Reading nanobody variants against an HPr domain-containing protein

The target is a bacterial HPr domain-containing protein.

Target sequence: MEIRQREMVIANRFGLHGRTSAILVETARKFEAEIKLVKDDMEADCKSILDVMSMACTKGTPVSIKASGPDAEEALAALAGLIAEGFGEQ

Starting nanobody, numbered sequentially along its chain: QLQLVESGGGLVQAGGSLRLSCTASGSYRAMGWFRQGPGKEREFVAVIAAANGSPYYVDSVKGRFTISRDNAKNTLYLQMNSLKSEDTAVYYCAASSPRTIGDKYWGKGTRVTVSS

The predicted pose of the binder on its target:
Amino acid sequence: MEIRQREMVIANRFGLHGRTSAILVETARKFEAEIKLVKDDMEADCKSILDVMSMACTKGTPVSIKASGPDAEEALAALAGLIAEGFGEQ
Amino acid sequence: QLQLVESGGGLVQAGGSLRLSCTASGSYRAMGWFRQGPGKEREFVAVIAAANGSPYYVDSVKGRFTISRDNAKNTLYLQMNSLKSEDTAVYYCAASSPRTIGDKYWGKGTRVTVSS
């Protein structure tokens, strides 16, 4: 299986916190693909609220989203879209 | 190895309250409460991040449950108010490792039974 990946920067003021982490996780769970949020050398399972909360990503944090599986391209687009929109937060 | 010890479970009447505790033996990045009801899969209840103290709750407990922590005691609490029979479950404490995302530790669980 081929890994799809995009590099991004966390854009919203408060980064990944309870609400935004939950939105990320809920969106990731709609897909069959394995989806990872990568910060530095650490990878978080985007389907795990504990993992995503543990990343403690703040505004300006460089991250990448990695997806692999049958719907990996759609999953990557959805997650990248959320991050680009700042989860609807300023 | 991070160890998590839960306490505070018990039998309570509907409408009542319980306070669960979970003491961690070491550092963590996030901790939370999960529960498994009779014949159901384990489900998320509430989580809090060590870095910013930001909590999040599953919708079915919002306004009734409060997650909090005492950093001096390295202890996580779940205050459960207005309990309903559907809250009956084994409640598990879980924590993520400070060094390796994806390494998760679980307590043995504490049983909460809500009688009507």
């Amino acid at each position: 299986m081929e890994i799809r990946q995009r590099e991004m920067v966390i854009a919203n003021r408060f980064g990944l916190h309870g609400r935004t982490s939950a939105i990320l996780v809920e969106t990731a769970r709609k897909f069959e693909a394995e989806i990872k949020l990568v910060k530095d050398d650490m990878e978080a399972d985007c389907k795990s609220i504990l993992d995503v909360m543990s990343m403690a990503c703040t505004k300006g944090t460089p991250v990448s989203i990695k997806a692999s599986g049958p719907d990996a391209e759609e999953a990557l687009a959805a997650l990248a879209g959320l991050i680009a929109e700042g989860f609807g937060e300023q | 190895q991070l160890q998590l010890v839960e306490s505070g479970g018990g039998l309570v009447q509907a409408g009542g309250s319980l306070r669960l505790s979970c003491t961690a033996s070491g550092s963590y990045r996030a901790m939370g409460w999960f529960r498994q009801g009779p014949g159901k899969e384990r489900e998320f209840v509430a989580v809090i991040a060590a870095a910013n103290g930001s909590p999040y709750y599953v919708d079915s407990v919002k306004g009734r449950f409060t997650i909090s922590r005492d950093n001096a005691k390295n202890t996580l609490y779940l205050q459960m108010n207005s309990l309903k029979s559907e809250d009956t479950a084994v409640y598990y404490c879980a924590a993520s490792s400070p060094r390796t995302i994806g390494d998760k530790y679980w307590g043995k669980g504490t049983r909460v039974t809500v009688s009507s």

All structures and outcomes here are computed rather than measured, with binding predicted from a model's score for the interface.

Problem: Binder Tyr56 rests against Gly18, Arg19 and Ala22 of a target helix. What follows from mutating tyrosine 56 to asparagine?

Solution: The score is essentially unchanged, so the starting design remains the template, the best design so far. Asparagine loses target Arg19 and Ala22 but hydrogen-bonds to the backbone of Gly18, which may offset the lost packing.

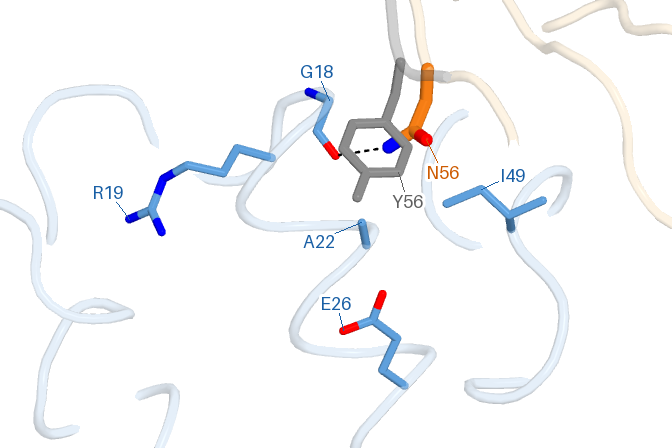
Tyrosine 56 to asparagine, with the old side chain gray, the new one orange, and target residues including Gly18, Arg19 and Ala22 blue. The close-ups each come from a single predicted structure, whose polar contacts are dashed; the text follows the consensus of the predictions, so the two can differ.

Problem: Binder Pro55 only grazes target Gly18. How does proline 55 to threonine fare?

Solution: This variant is superior by the score and becomes the template. Threonine merely brushes target Gly18 and Met53, but binder Ala30 now meets target Ser54, and binder Ser54 meets target His17. Binder Arg29 loses its hydrogen bond to the target backbone. The benefit may be indirect, with the removal of proline letting nearby residues settle.

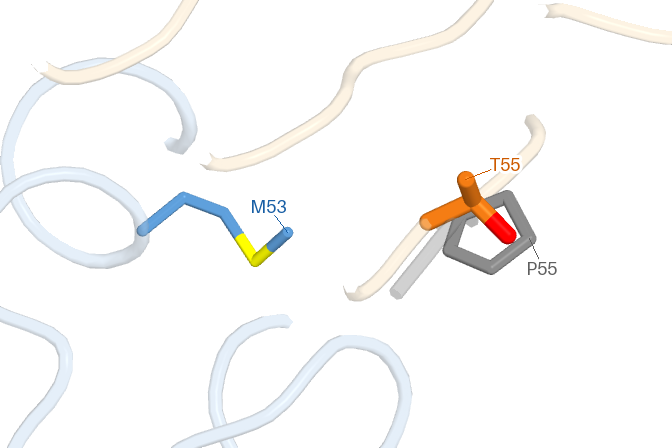
Proline 55 to threonine, beside target Met53.

Problem: Binder Val47 lies against target Met53, while binder Ser96 touches target Leu50 and hydrogen-bonds to target Ser54. What about valine 47 to asparagine with serine 96 to aspartate?

Solution: The pair is far inferior by the score, and no reliable pose emerges. Asparagine may suit the greasy methionine poorly, and aspartate may be repelled by target Asp51, but their effects cannot be separated.

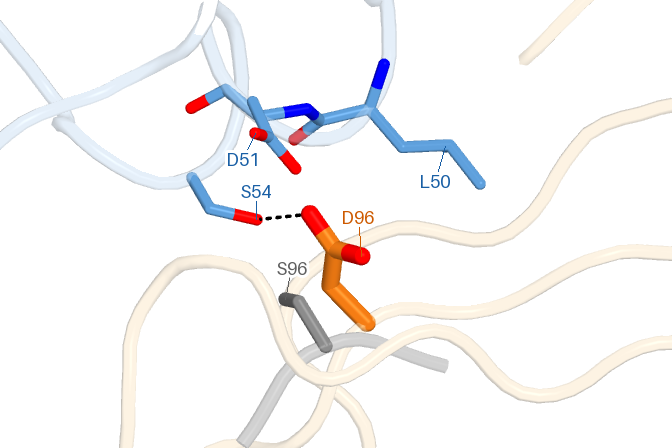
Serine 96 to aspartate, with target Leu50, Asp51 and Ser54.

Problem: Binder Arg29 contacts target Met42 and Ser54. Binder Lys104 touches target Leu50 and forms a salt bridge with Asp51. How does arginine 29 to asparagine with lysine 104 to tyrosine compare?

Solution: By the score, it is inferior to the template. Asparagine keeps only target Ser54. Tyrosine lies against target Leu50 and Asp51 and hydrogen-bonds to Ser48 and Asp51, while binder Ile101 gains target Glu43. Removing two positive charges near acidic target residues may be the cost.

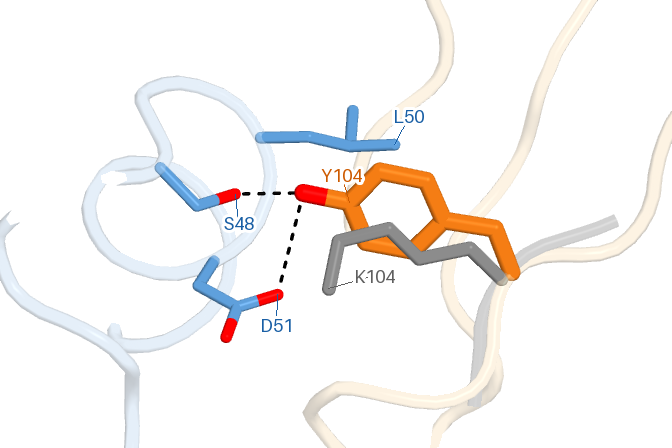
Lysine 104 to tyrosine, with target Ser48, Leu50 and Asp51.

Problem: Binder Ala30 sits against target Met53 and Ser54. What does alanine 30 to proline do?

Solution: The variant is far inferior by the score and cannot be placed confidently on the target. Proline restricts the backbone and removes its amide hydrogen, which may distort this closely fitted stretch.

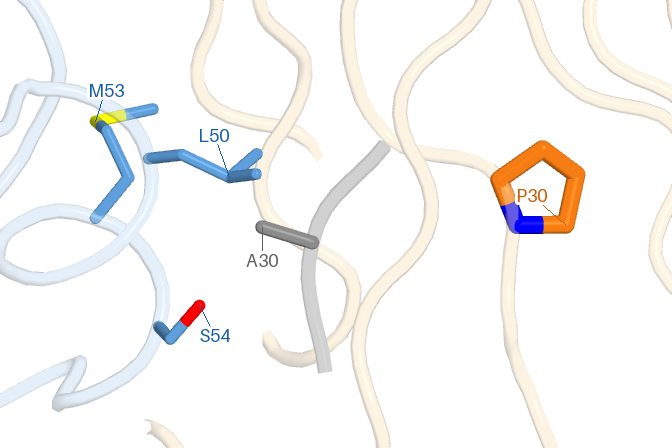
Alanine 30 to proline, laid onto the template's pose beside target Leu50, Met53 and Ser54.

Problem: The template's Arg29 touches target Met42 and Ser54. What happens on changing arginine 29 to lysine?

Solution: The two are about level by the score, and arginine stays. Lysine keeps target Ser54 and loses Met42, suggesting that this methionine contact is dispensable, at least while the positive charge remains.

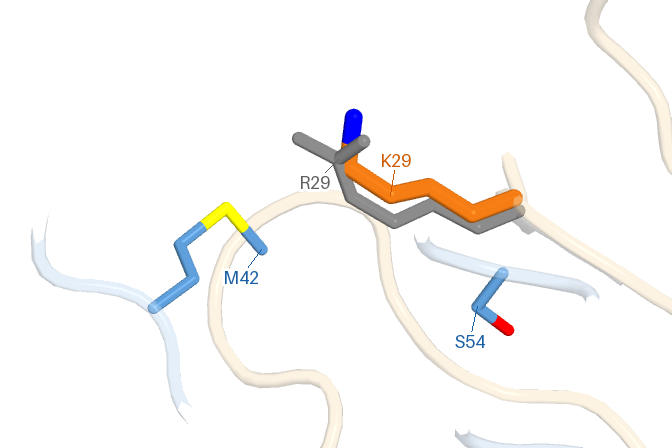
Arginine 29 to lysine, with target Met42 and Ser54.

Problem: Binder Gly32 makes glancing contact with target Leu50. How does glycine 32 to proline turn out?

Solution: It proves far inferior by the score, with no trustworthy pose. So faint a contact explains little. More likely, proline disrupts the nanobody strand that supports the binding face.

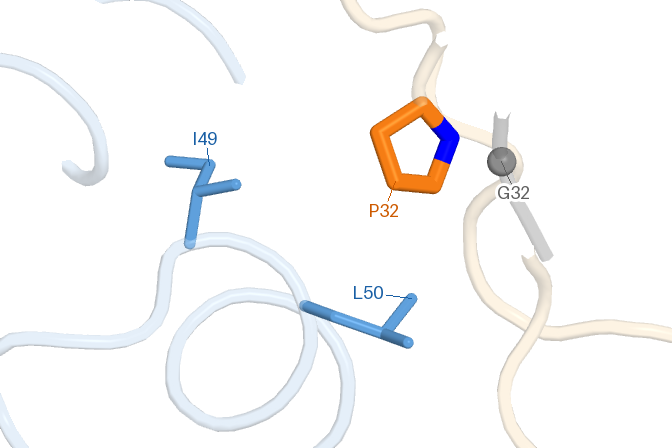
Glycine 32 to proline, near target Ile49 and Leu50.

Problem: Binder Ala30 meets target Met53 and Ser54 with only a methyl for a side chain. What comes of alanine 30 to isoleucine?

Solution: The score rates this variant far inferior. Isoleucine keeps both contacts and adds target Leu50. Binder Val47 gains target Ile49 and binder Arg29 regains its hydrogen bond, but Arg29 leaves target Met42 and binder Ser54 leaves target His17. The branched side chain probably crowds the helix and shifts the fit, so added contacts need not help.

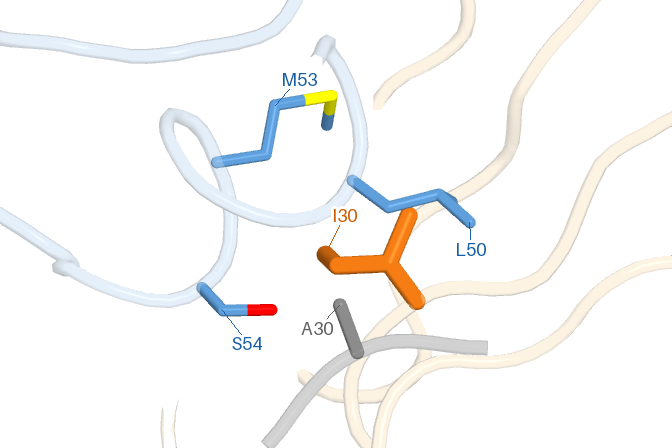
Alanine 30 to isoleucine, with target Leu50, Met53 and Ser54.

Problem: Binder Tyr56 covers target Gly18, Arg19 and Ala22, and binder Ala94 just reaches target Leu50. What about tyrosine 56 to phenylalanine with alanine 94 to tryptophan?

Solution: Together they are far inferior by the score and leave the pose uncertain. Since position 56 tolerates asparagine, crowding by tryptophan is the likelier cause, though neither mutation is tested alone.

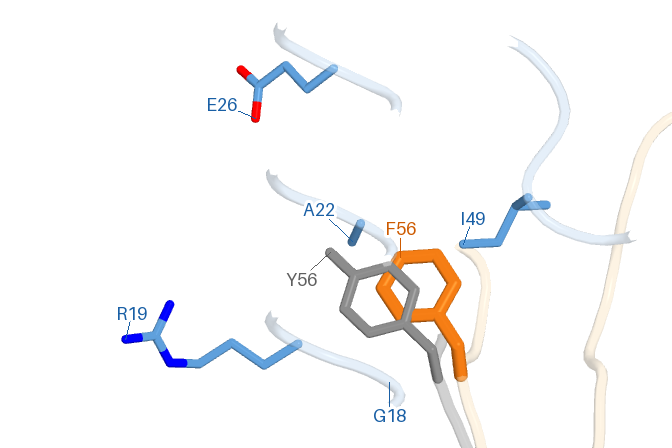
Tyrosine 56 to phenylalanine, with target residues including Gly18, Arg19 and Ala22.

Problem: Binder Ala30 contacts target Met53 and Ser54, while binder Lys104 touches target Leu50 and pairs with Asp51. How does alanine 30 to glycine with lysine 104 to leucine fare?

Solution: The result is far inferior by the score. Glycine trades its packing for a backbone hydrogen bond to target Ser54. Leucine keeps target Leu50, which binder Val47 now also touches, but forms no salt bridge. The missing methyl, the missing partner for target Asp51, or both could be responsible.

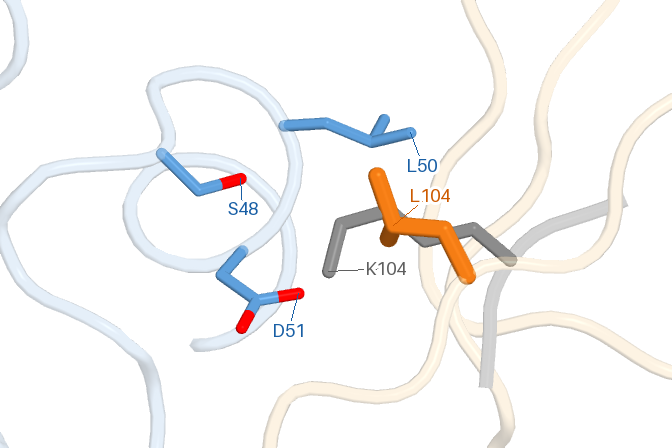
Lysine 104 to leucine, with target Ser48, Leu50 and Asp51.

Problem: Binder Met31 skims target Leu50, and binder Lys104 engages target Leu50 and Asp51. What follows from methionine 31 to alanine with lysine 104 to histidine?

Solution: Superior by the score, this pair enters the template. Alanine still only skims target Leu50. Histidine lies against that leucine and replaces the salt bridge with a hydrogen bond to target Asp51. A compact polar ring plausibly suits this mixed surface, though either mutation may contribute.

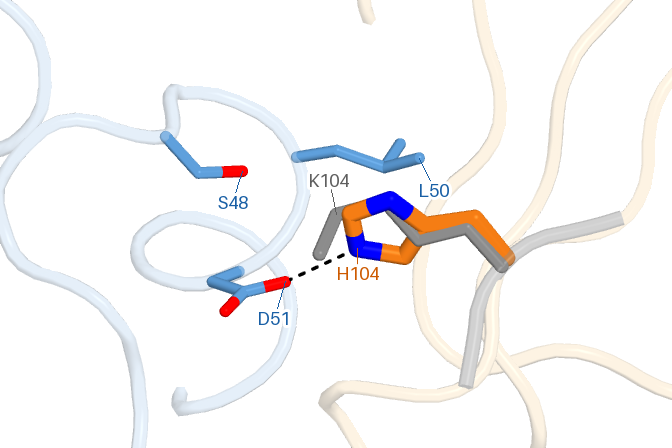
Lysine 104 to histidine, with target Ser48, Leu50 and Asp51.

Problem: Binder Ala49 grazes target Met53, and binder Ile101 covers a target patch of Met42, Ala44, Asp51, Ser54 and Met55. What about alanine 49 to asparagine with isoleucine 101 to proline?

Solution: The variant is inferior by the score and adopts a different pose. Asparagine touches and hydrogen-bonds to target Ser54, while proline lands on target Glu34. Losing isoleucine may remove a hydrophobic anchor, although asparagine could also drive the shift.

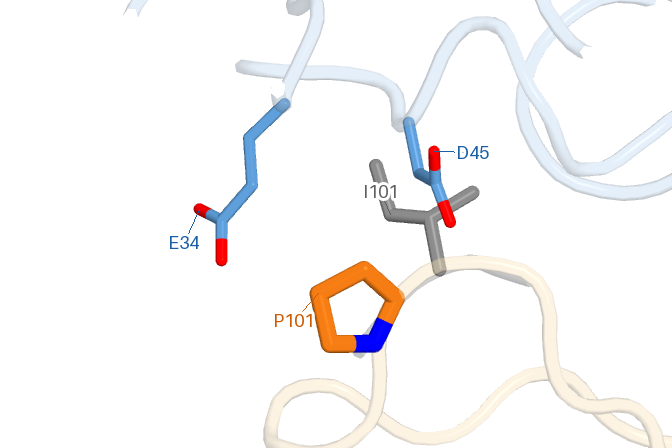
Isoleucine 101 to proline, with the old binder laid onto the new pose near target Glu34 and Asp45.

Problem: Binder Ser54 touches target His17 and hydrogen-bonds to the backbone of Gly18, while binder Ile101 fills the patch around target Met42 and Met55. How does serine 54 to asparagine with isoleucine 101 to glutamine compare?

Solution: By the score it is inferior, and the pose changes. Asparagine only brushes target Ser54, Met55 and Ala56, and glutamine lies against target Glu34 and Lys47. The patch may need a hydrophobic occupant, though the lost hydrogen bond could matter too.

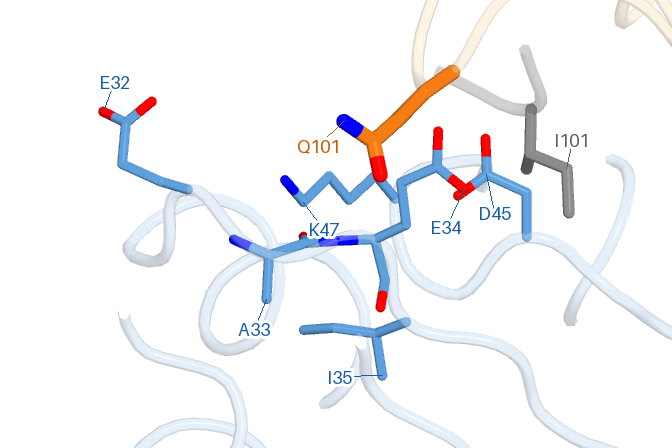
Isoleucine 101 to glutamine, with the old binder laid onto the new pose near target Glu34, Asp45 and Lys47.

Problem: Binder Pro98 has no consistent contact with the target. What does proline 98 to leucine do?

Solution: The score hardly moves, and the template keeps proline. Leucine finds no lasting contact either, which probably explains the tie.

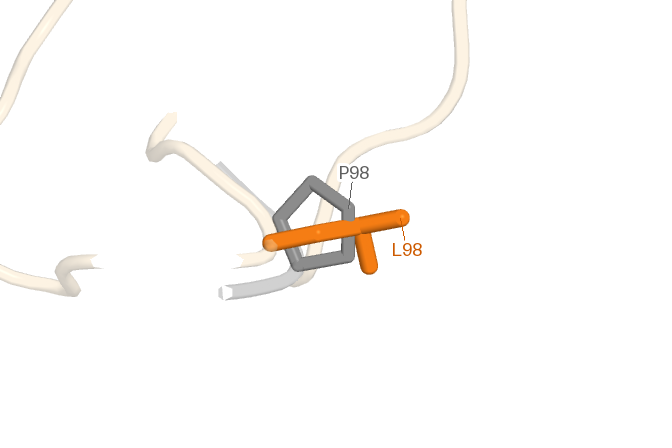
Proline 98 to leucine, with no target residue close enough to draw.

Problem: Binder His104 rests on target Leu50 and hydrogen-bonds to Asp51. What happens with histidine 104 to threonine?

Solution: Threonine is inferior by the score. It scarcely reaches target Leu50 and loses the bond to Asp51. The backbone of binder Gly102 now bonds to that aspartate, and binder Ile101 gains target Glu43, but these apparently fail to make up for the shorter side chain.

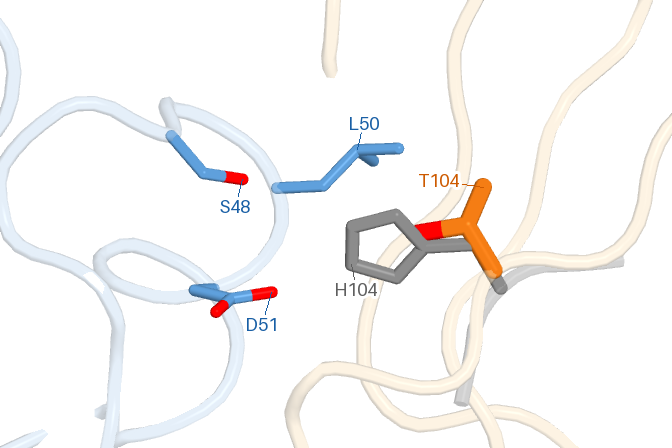
Histidine 104 to threonine, with target Ser48, Leu50 and Asp51.

Problem: Binder Ala31 and Ala49 graze target Leu50 and Met53 respectively. Binder Pro98 has no stable contact, and binder Ile101 fills the patch around target Met42 and Met55. What comes of combining alanine 31 to methionine, alanine 49 to serine, proline 98 to leucine and isoleucine 101 to proline?

Solution: The combination is superior by the score and becomes the template. Binder Leu98 takes over the whole patch, while Pro101 meets target Glu43. Binder Ser49 lies against target Met53 and hydrogen-bonds to its backbone, and the restored Met31 only skims target Leu50. New hydrogen bonds join the binder's Ala30 backbone to target Ser54, binder Asn52 to the target's Leu16 backbone, and binder Ser96 to target Asp51. Leucine 98 is neutral alone and proline 101 appears in an inferior pair, so they may cooperate by reshaping their loop, though no single mutation can take the credit.

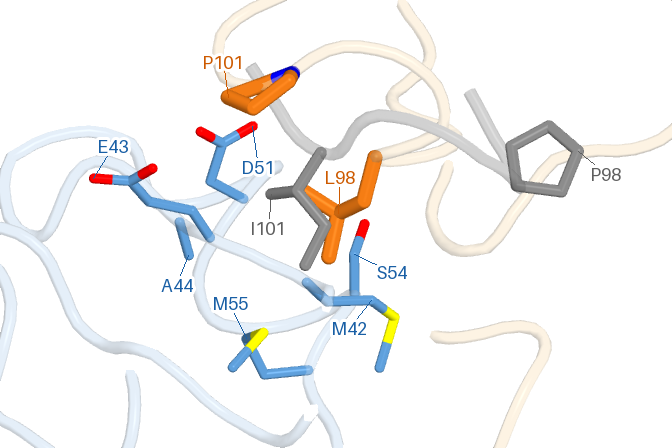
Isoleucine 101 to proline and proline 98 to leucine, with the old binder laid onto the new pose beside target Met42, Glu43, Ala44, Asp51, Ser54 and Met55.

This variant is the best overall, far superior to the start by the score, and its predicted interface is confident. It differs from the start by carrying Ser49, Thr55, Leu98, Pro101 and His104.

Final sequence: QLQLVESGGGLVQAGGSLRLSCTASGSYRAMGWFRQGPGKEREFVAVISAANGSTYYVDSVKGRFTISRDNAKNTLYLQMNSLKSEDTAVYYCAASSLRTPGDHYWGKGTRVTVSS

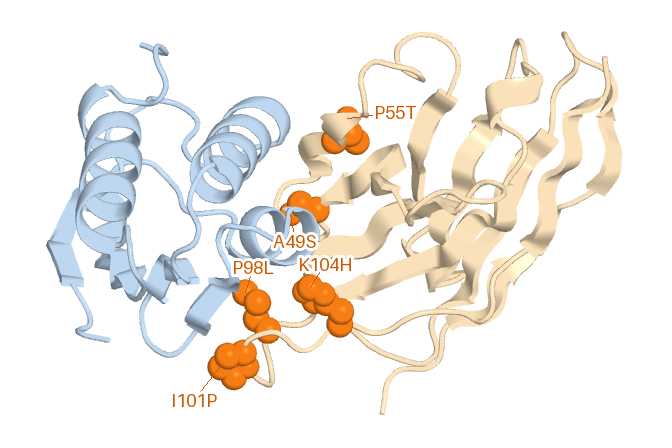
The final complex, with the target pale blue, the binder pale orange, and side chains that differ from the start as orange spheres.

The predictions favor an aliphatic side chain on the target patch of Met42, Ala44, Asp51, Ser54 and Met55, supplied by binder Ile101 or, in the best design, Leu98. They favor alanine at binder position 30, close against target Met53 and Ser54. At position 104 they favor a side chain that both covers target Leu50 and bonds to Asp51, with histidine superior to threonine, although tyrosine makes such contacts in an inferior pair.

Around this core, binder Phe34, Phe44 and Val47 give hydrophobic cover to target Leu50, Ile49 and Met53 respectively. The binder's small polar Ser49, Asn52, Ser54 and Ser96 supply hydrogen bonds, mostly to the target backbone. Threonine is preferred to proline at binder position 55, while position 29 tolerates lysine and position 56 asparagine.

The predictions disfavor proline at binder positions 30 and 32, and isoleucine at 30. Paired mutations suggest, less firmly, avoiding glycine at 30, asparagine at 47, tryptophan at 94, aspartate at 96, leucine at 104, and any replacement of Ile101 that leaves the target's methionine patch without a hydrophobic partner.